Interviewer: The target is a YerC/YecD family TrpR-related protein from Phoenicibacter congonensis: MDKKEQIDTLVDLLVRADNEGFVRNLLEDLFTYKEIGDLASRLNVALLLDNGVSYSEIEKQTGASATTIARVSKCLNHGAGGYQEAIRILKDKSVE

The starting binder is a nanobody: EVQLVESGGGLVQAGGSLRLSCVASGIDRKMLFAAWYRQPPGNERDWVATIFGDNTVYADSVKGRFTVSRDNAKNTLYLQMNSLEPEDTATYYCWDVIRSIWGQGTLVTVSS

The predicted pose of the binder on its target:
């Protein structure tokens, strides 16, 4: 099974998710504790980068490595647009 | 309209304690990713502490003396400052990282 087919099922599931409790339980079942932490850290790094925080300060605030910060920055600025849209959604108080 | 208002600053002697509050209005969700910064007189704004989820991280200069906590029912972020030193004199700001909003600041003066 190629990666595109694997992602399609996950995407379909996530698009249908509309309940905080379900989403929390799904994340806990799908991911290890470390993996959840890593994903959350990348989102936090993206938020700090979008606010113009320096790499050095992001390292201090998040514990993320410089390599991680650079990769998140590349995706934020030149990626698929997922971080940009996620940040827009999180800032919009009417989303909830 | 989201607004952050800090309070609890004042004059305190070295070795003393203060508790700062940052009350958020106009939000209908928790402040899940927020920070405290401070600006000493004549200097740039310095990072103090960050809270994201249940995790807290502190600048080395305040670790062990300052504690961040959150009361989600009141949409309030707290900064408990103990063993205050003259170097802690600054205007303290809270920052909602997700919404990119700063408070107006509260002045803390620590006398010798």
């Amino acid at each position: 099974m190629d990666k595109k087919e694997q992602i399609d099922t996950l995407v379909d599931l996530l698009v249908r998710a509309d309940n905080e409790g379900f989403v929390r339980n799904l994340l806990e079942d799908l991911f290890t504790y470390k993996e959840i932490g890593d994903l959350a850290s990348r989102l936090n790094v993206a938020l700090l980068l979008d606010n113009g925080v320096s790499y050095s300060e992001i390292e201090k605030q998040t514990g993320a490595s410089a390599t991680t910060i650079a990769r998140v920055s590349k995706c934020l600025n030149h990626g698929a647009g997922g971080y940009q849209e996620a940040i827009r959604i999180l800032k919009d108080k009417s989303v909830e | 309209e989201v607004q952050l208002v800090e309070s609890g600053g004042g004059l305190v002697q070295a070795g003393g304690s203060l508790r700062l509050s940052c009350v958020a209005s106009g939000i209908d969700r928790k402040m899940l990713f927020a920070a405290w910064y401070r600006q000493p007189p004549g200097n740039e704004r310095d990072w103090v502490a960050t809270i994201f989820g249940d995790n807290t991280v502190y600048a080395d200069s305040v670790k062990g003396r300052f504690t961040v906590s959150r009361d989600n029912a009141k949409n309030t972020l707290y900064l408990q400052m103990n063993s205050l030193e003259p170097e802690d004199t600054a205007t303290y700001y809270c920052w909602d990282v997700i919404r990119s909003i700063w408070g107006q600041g509260t002045l803390v003066t620590v006398s010798s």

Numbering each chain sequentially, where do they meet?

Designer: Mostly along the target's helices. Binder Phe33 and CDR3 cover a largely hydrophobic patch around target Leu47, Leu48 and Asn51, while the framework and CDR2 meet target Glu57, Lys60 and Gln61. All structures and binding outcomes here are computed, not measured.

Interviewer: The first step mutates the binder with p.Phe52Leu and p.Arg99Pro. Phe52 in CDR2 grazes target Asn44 and Gln61; Arg99 in CDR3 grazes Lys91. Should we expect improvement?

Designer: No, expect a steep decline, with no reliable pose. Such faint contacts explain little, though proline may distort CDR3.

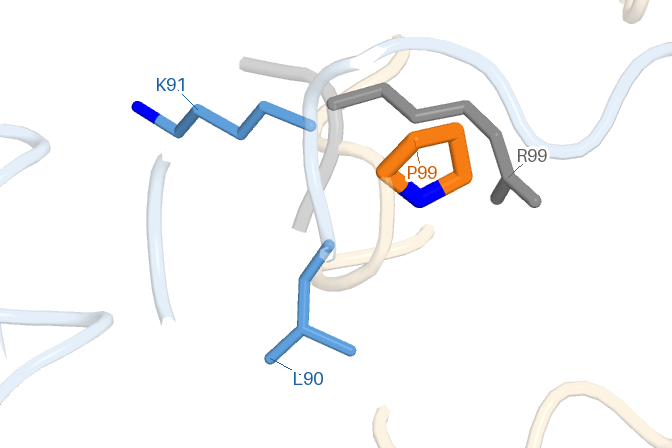
Binder p.Arg99Pro near target Leu90 and Lys91, with the old side chain gray, the new orange and target residues blue. Each close-up shows one of several predicted models, with close polar atoms joined by dashes; the description keeps to bonds found in a majority of the models.

Interviewer: Take p.Asp28Thr and p.Val97Ile. Asp28 in CDR1 brushes target Lys93; Val97 in CDR3 rests on Leu47 and Leu48, its backbone hydrogen-bonding to Asn51. Tighter, looser or the same?

Designer: Tighter, by prediction, so this becomes the baseline. Thr28 lies against target Glu96 and makes a backbone hydrogen bond to it. Ile97 keeps valine's contacts, though binder Trp95 leaves target Leu48. Removing an acid near Glu96 may ease repulsion, and isoleucine may fit the leucines better; either could be responsible.

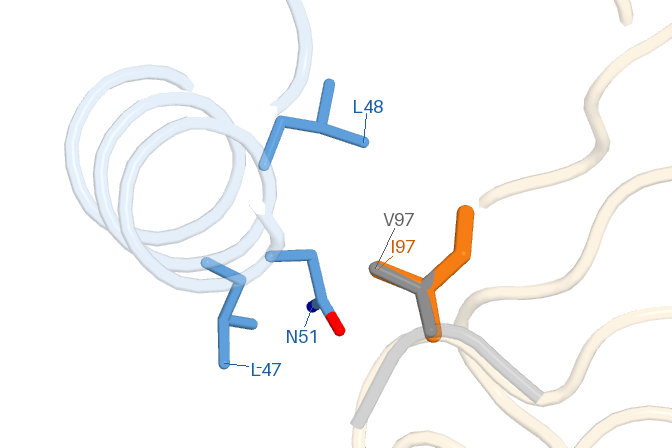
Binder p.Val97Ile beside target Leu47, Leu48 and Asn51.

Interviewer: Next, p.Arg29Ser and p.Val57Asn. Arg29 in CDR1 hydrogen-bonds to target Leu90's backbone and holds Glu96 by a salt bridge and a backbone hydrogen bond. Val57 in CDR2 now only skims Lys60 and Gln61. Better or worse?

Designer: Worse, most likely. Asn57 lies against target Gln61 and hydrogen-bonds to its backbone, but Ser29 holds nothing steadily, and binder Phe33 and Tyr37 lose contacts. Serine probably lacks the necessary reach and charge.

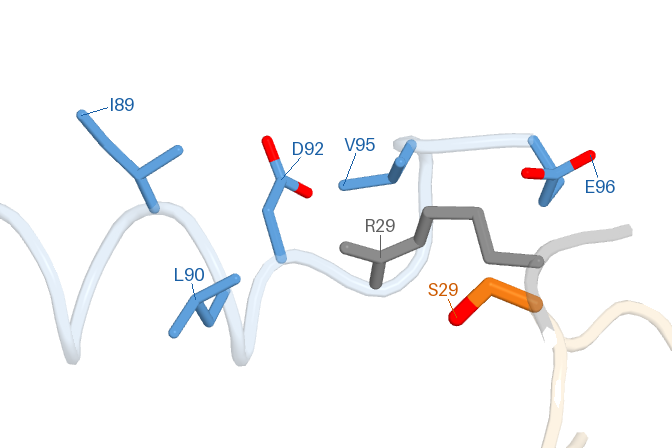
Binder p.Arg29Ser near target Leu90, Val95 and Glu96.

Interviewer: Suppose we swap in p.Ile27Pro and p.Ser100Ala. Ile27 in CDR1 leans on target Glu96; Ser100 in CDR3 hydrogen-bonds to Asn51. An upgrade?

Designer: No, a large predicted downgrade. Pro27 has no stable partner, and Ala100 only grazes Asn51. Alanine lacks the bonding hydroxyl, and proline may reshape CDR1.

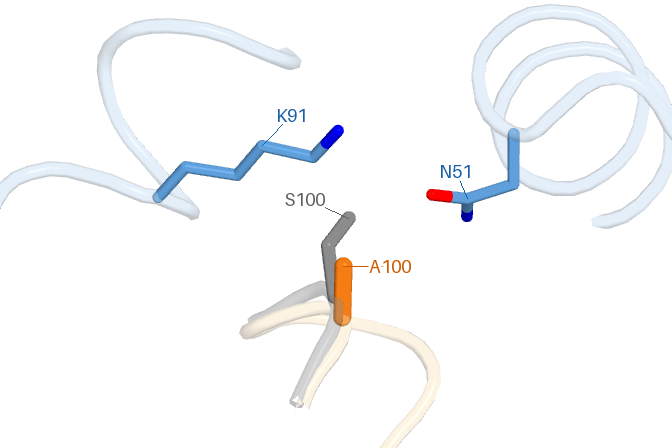
Binder p.Ser100Ala near target Asn51 and Lys91.

Interviewer: Would I regret ordering p.Arg29Asn with p.Ile101Tyr? Arg29 grips target Leu90 and Glu96, while Ile101 in CDR3 touches Lys93.

Designer: Probably; predicted binding gets much worse. Asn29 merely brushes Lys93, and Tyr101 makes no lasting contact. Both mutations apparently loosen the hold on the target's C-terminal tail.

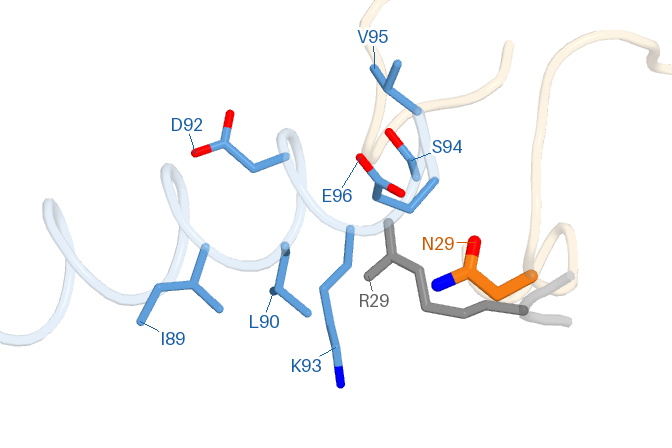
Binder p.Arg29Asn near target Leu90, Lys93 and Glu96.

Interviewer: Ile27 rests on target Glu96, and Phe33 in CDR1 covers Asn44, Leu47 and Leu48. Do p.Ile27Lys and p.Phe33Asp improve on the baseline?

Designer: No, predicted binding declines. Lys27 finds no steady partner despite its charge, and Asp33 just skims Asn44 and Leu47. Binder Phe52 picks up target Asn44, Leu48 and Thr62, but a small acid is probably a poor cover for leucines.

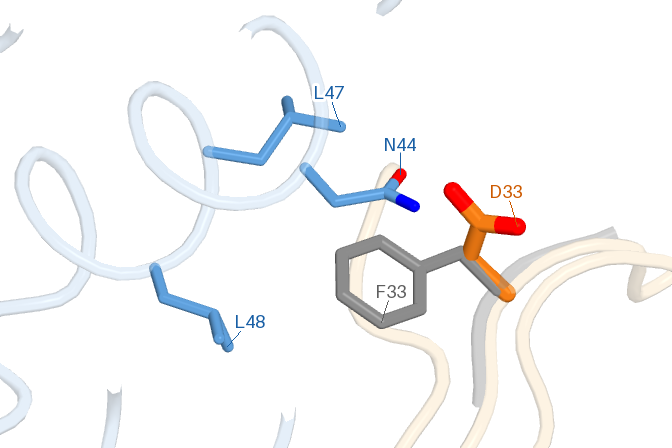
Binder p.Phe33Asp beside target Asn44, Leu47 and Leu48.

Interviewer: In the baseline, Arg29 and Arg99 both form salt bridges with target Glu96. Should we expect improvement from p.Arg29Asp and p.Arg99Tyr?

Designer: No, expect a sharp decline. The pose shifts, Asp29 loses steady contact, and Tyr99 settles against target Lys91. Removing both positive charges and adding a negative one plausibly makes Glu96 an unwelcome neighbor.

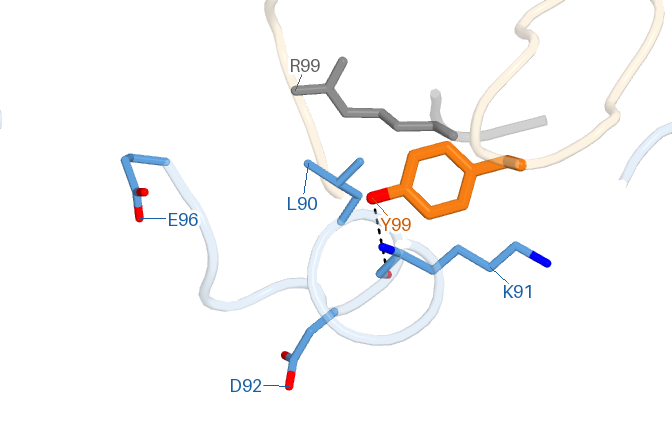
Binder p.Arg99Tyr near target Leu90, Lys91 and Glu96.

Interviewer: Your verdict on p.Thr50Leu and p.Val57Leu, both in CDR2? Thr50 hydrogen-bonds to target Gln61; Val57 skims Lys60 and Gln61.

Designer: Far looser, by prediction, and the binder cannot be placed with confidence. Leucine cannot supply threonine's hydrogen bond, and two larger hydrophobic side chains may crowd this polar spot.

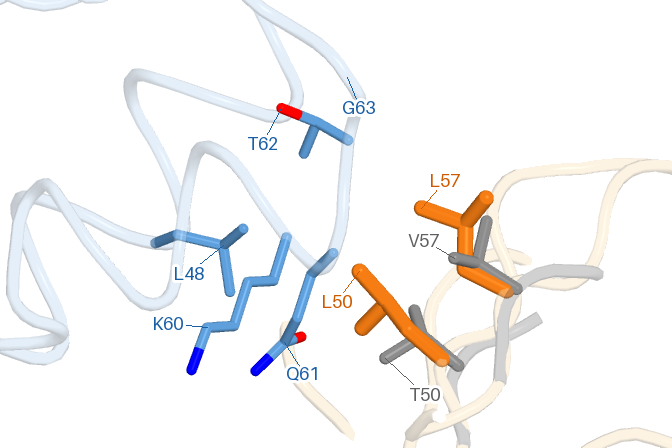
Binder p.Thr50Leu and p.Val57Leu, overlaid on the baseline pose, near target Lys60, Gln61 and Thr62.

Interviewer: And p.Thr50His with p.Trp95Gln? Thr50 bonds to target Gln61, and Trp95 in CDR3 lies across Asn51 and Val53. Better or worse?

Designer: Much worse, most likely, again without a trustworthy pose. Histidine is polar but may be too bulky, while glutamine gives up tryptophan's broad surface.

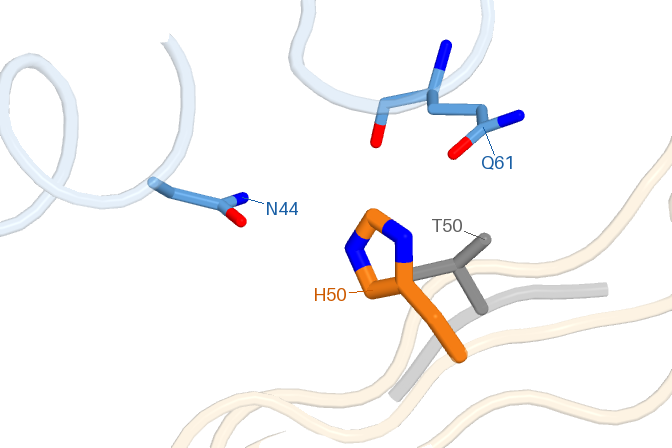
Binder p.Thr50His near target Asn44 and Gln61.

Interviewer: Suppose we introduce p.Ile98Trp and p.Arg99Leu in CDR3. Ile98 sits against target Leu90, and Arg99 pairs with Glu96. An upgrade?

Designer: No, a major predicted downgrade, with no dependable pose. Leucine cannot form a salt bridge, and tryptophan may not fit beside Leu90.

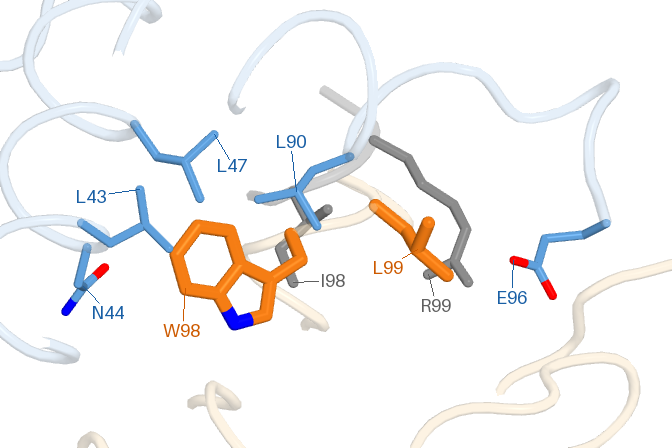
Binder p.Ile98Trp and p.Arg99Leu near target Leu47, Leu90 and Glu96.

Interviewer: Would I regret p.Arg29Gln with p.Val57Asp? Arg29 holds target Leu90 and Glu96; Val57 brushes Lys60 and Gln61.

Designer: Probably; expected binding falls steeply, and the placement is uncertain. Glutamine can hydrogen-bond but lacks arginine's charge. Aspartate's share of the loss is unclear.

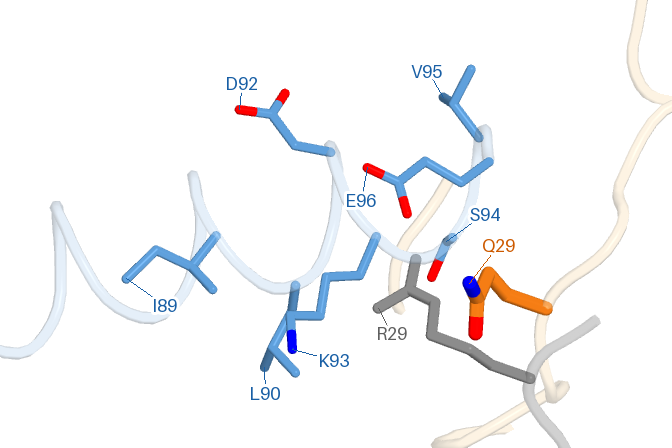
Binder p.Arg29Gln near target Leu90, Val95 and Glu96.

Interviewer: Now pair p.Arg29Asn with p.Thr50Leu, where the baseline bonds to target Leu90 and Glu96 through Arg29 and to Gln61 through Thr50. Does binding improve?

Designer: No, it is predicted to decline heavily, with no convincing pose. This probably removes polar anchors from two separate parts of the interface.

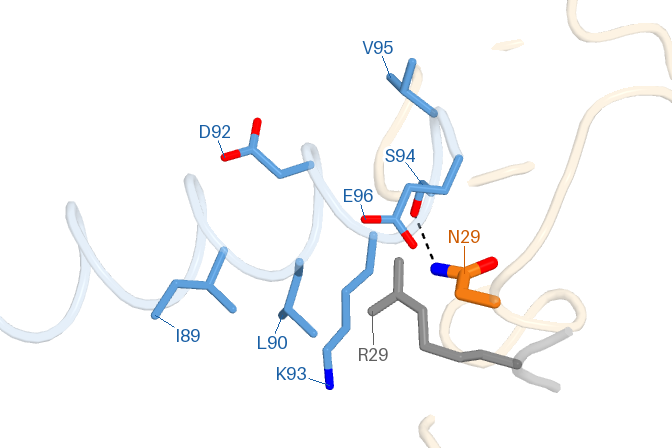
Binder p.Arg29Asn beside target Leu90, Asp92 and Glu96.

Interviewer: Should we expect improvement from p.Arg29Tyr and p.Ser100Asn? Arg29 engages target Leu90 and Glu96; Ser100 bonds to Asn51.

Designer: No, expect a decline. Tyr29 makes no steady contact, so bulk seems no substitute for charge. Asn100 touches target Asn51 without the hydrogen bond. Binder Trp95 regains target Leu48, apparently too little to compensate.

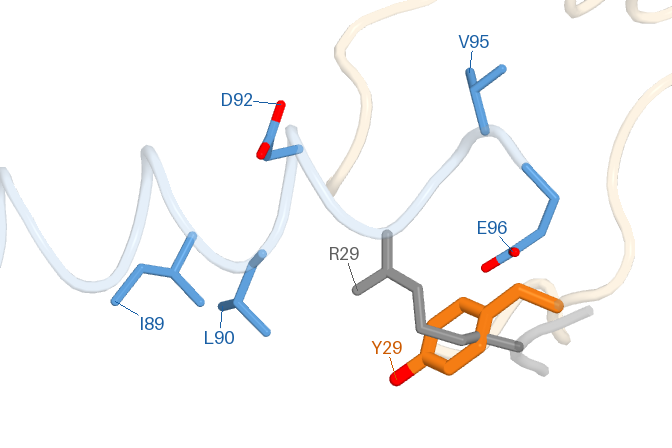
Binder p.Arg29Tyr near target Leu90, Val95 and Glu96.

Interviewer: Your verdict on p.Ala34Met with p.Val57Asn? Ala34 in CDR1 has no steady target contact; Val57 grazes target Lys60 and Gln61.

Designer: Tighter, by prediction, and both mutations join the baseline. Asn57 rests on target Gln61 and hydrogen-bonds to its backbone, while binder Phe52 gains target Thr62. Asn57 made the same bond in the step with p.Arg29Ser, which suggests that losing arginine outweighed it there. Met34 stays off the target but could act indirectly, so neither mutation gets sole credit.

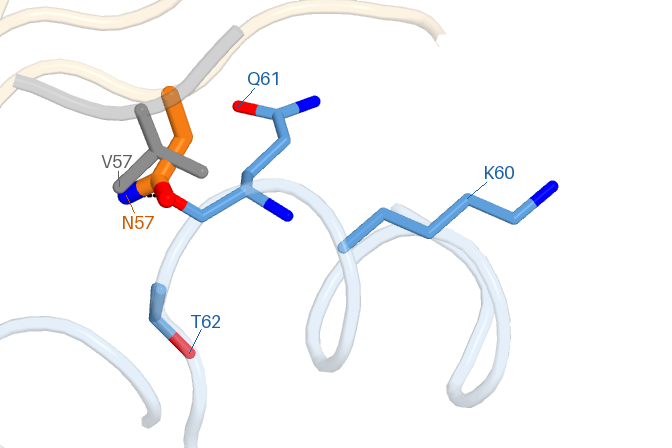
Binder p.Val57Asn beside target Lys60, Gln61 and Thr62.

Interviewer: From there, take p.Phe33Tyr and p.Ser100Arg. Phe33 covers target Asn44, Leu47 and Leu48; Ser100 bonds to Asn51. Better or worse?

Designer: Far worse, most likely, and no pose is reliable. Tyrosine may bury a hydroxyl against the leucines, or arginine may overfill serine's place.

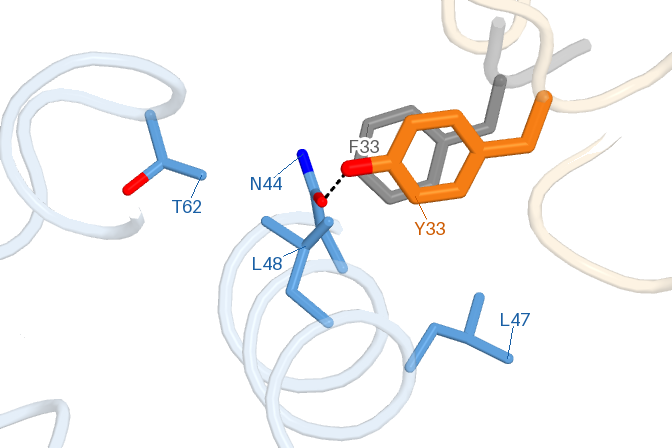
Binder p.Phe33Tyr near target Asn44, Leu47 and Leu48.

Interviewer: Suppose we swap in p.Phe33Asp and p.Trp95Leu. Phe33 sits on target Asn44, Leu47 and Leu48, and Trp95 on Asn51 and Val53. An upgrade?

Designer: No, a predicted downgrade. Asp33 only grazes Leu47, and Leu95 only Asn51. Binder Phe52 gains target Asn44 and Leu48, but Thr28 and Tyr37 on the binder each lose a hydrogen bond. Smaller side chains probably leave the patch poorly covered.

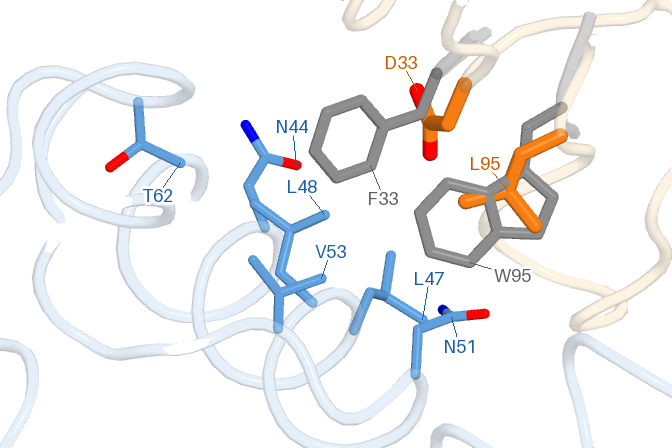
Binder p.Phe33Asp and p.Trp95Leu near target Leu47, Leu48, Asn51 and Val53.

Interviewer: Which design comes out best overall?

Designer: The one carrying p.Asp28Thr, p.Ala34Met, p.Val57Asn and p.Val97Ile. It is predicted to bind better than the start, with a confidently modelled interface: EVQLVESGGGLVQAGGSLRLSCVASGITRKMLFMAWYRQPPGNERDWVATIFGDNTNYADSVKGRFTVSRDNAKNTLYLQMNSLEPEDTATYYCWDIIRSIWGQGTLVTVSS

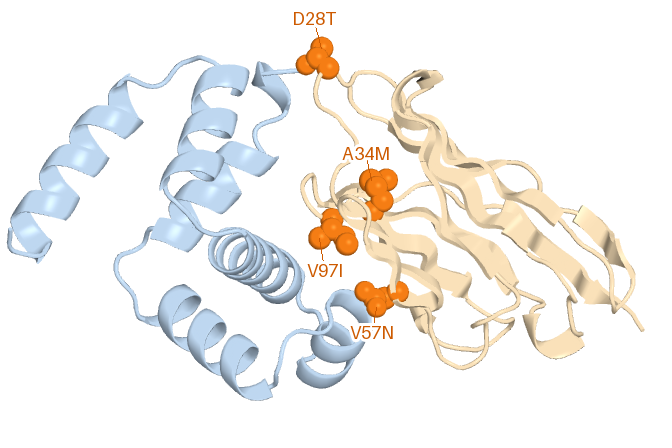
The final complex, with the target pale blue, the binder pale orange and side chains that differ from the start as orange spheres.

Interviewer: So what does this target want from a binder?

Designer: Mutations came in pairs, so individual preferences are inferences, but the predictions favor three features. First comes hydrophobic cover: binder Phe33 and Ile97 over target Leu47 and Leu48, Trp95 over Asn51 and Val53, and Ile98 against Leu90.

Second is positive charge at the target's tail, with binder Arg29 and Arg99 pairing with Glu96 and a neutral Thr28 alongside. Every variant replacing either arginine fares worse.

Third are well-fitted hydrogen-bonding groups: binder Tyr37 for target Glu57 and Gln61, Thr50 and Asn57 for Gln61, and Ser100 for Asn51.

The predictions argue against proline at binder positions 27 and 99, acids at 29 and 33, extra bulk at 50, 98 and 100, and shrinking the aromatic residues at 33 and 95.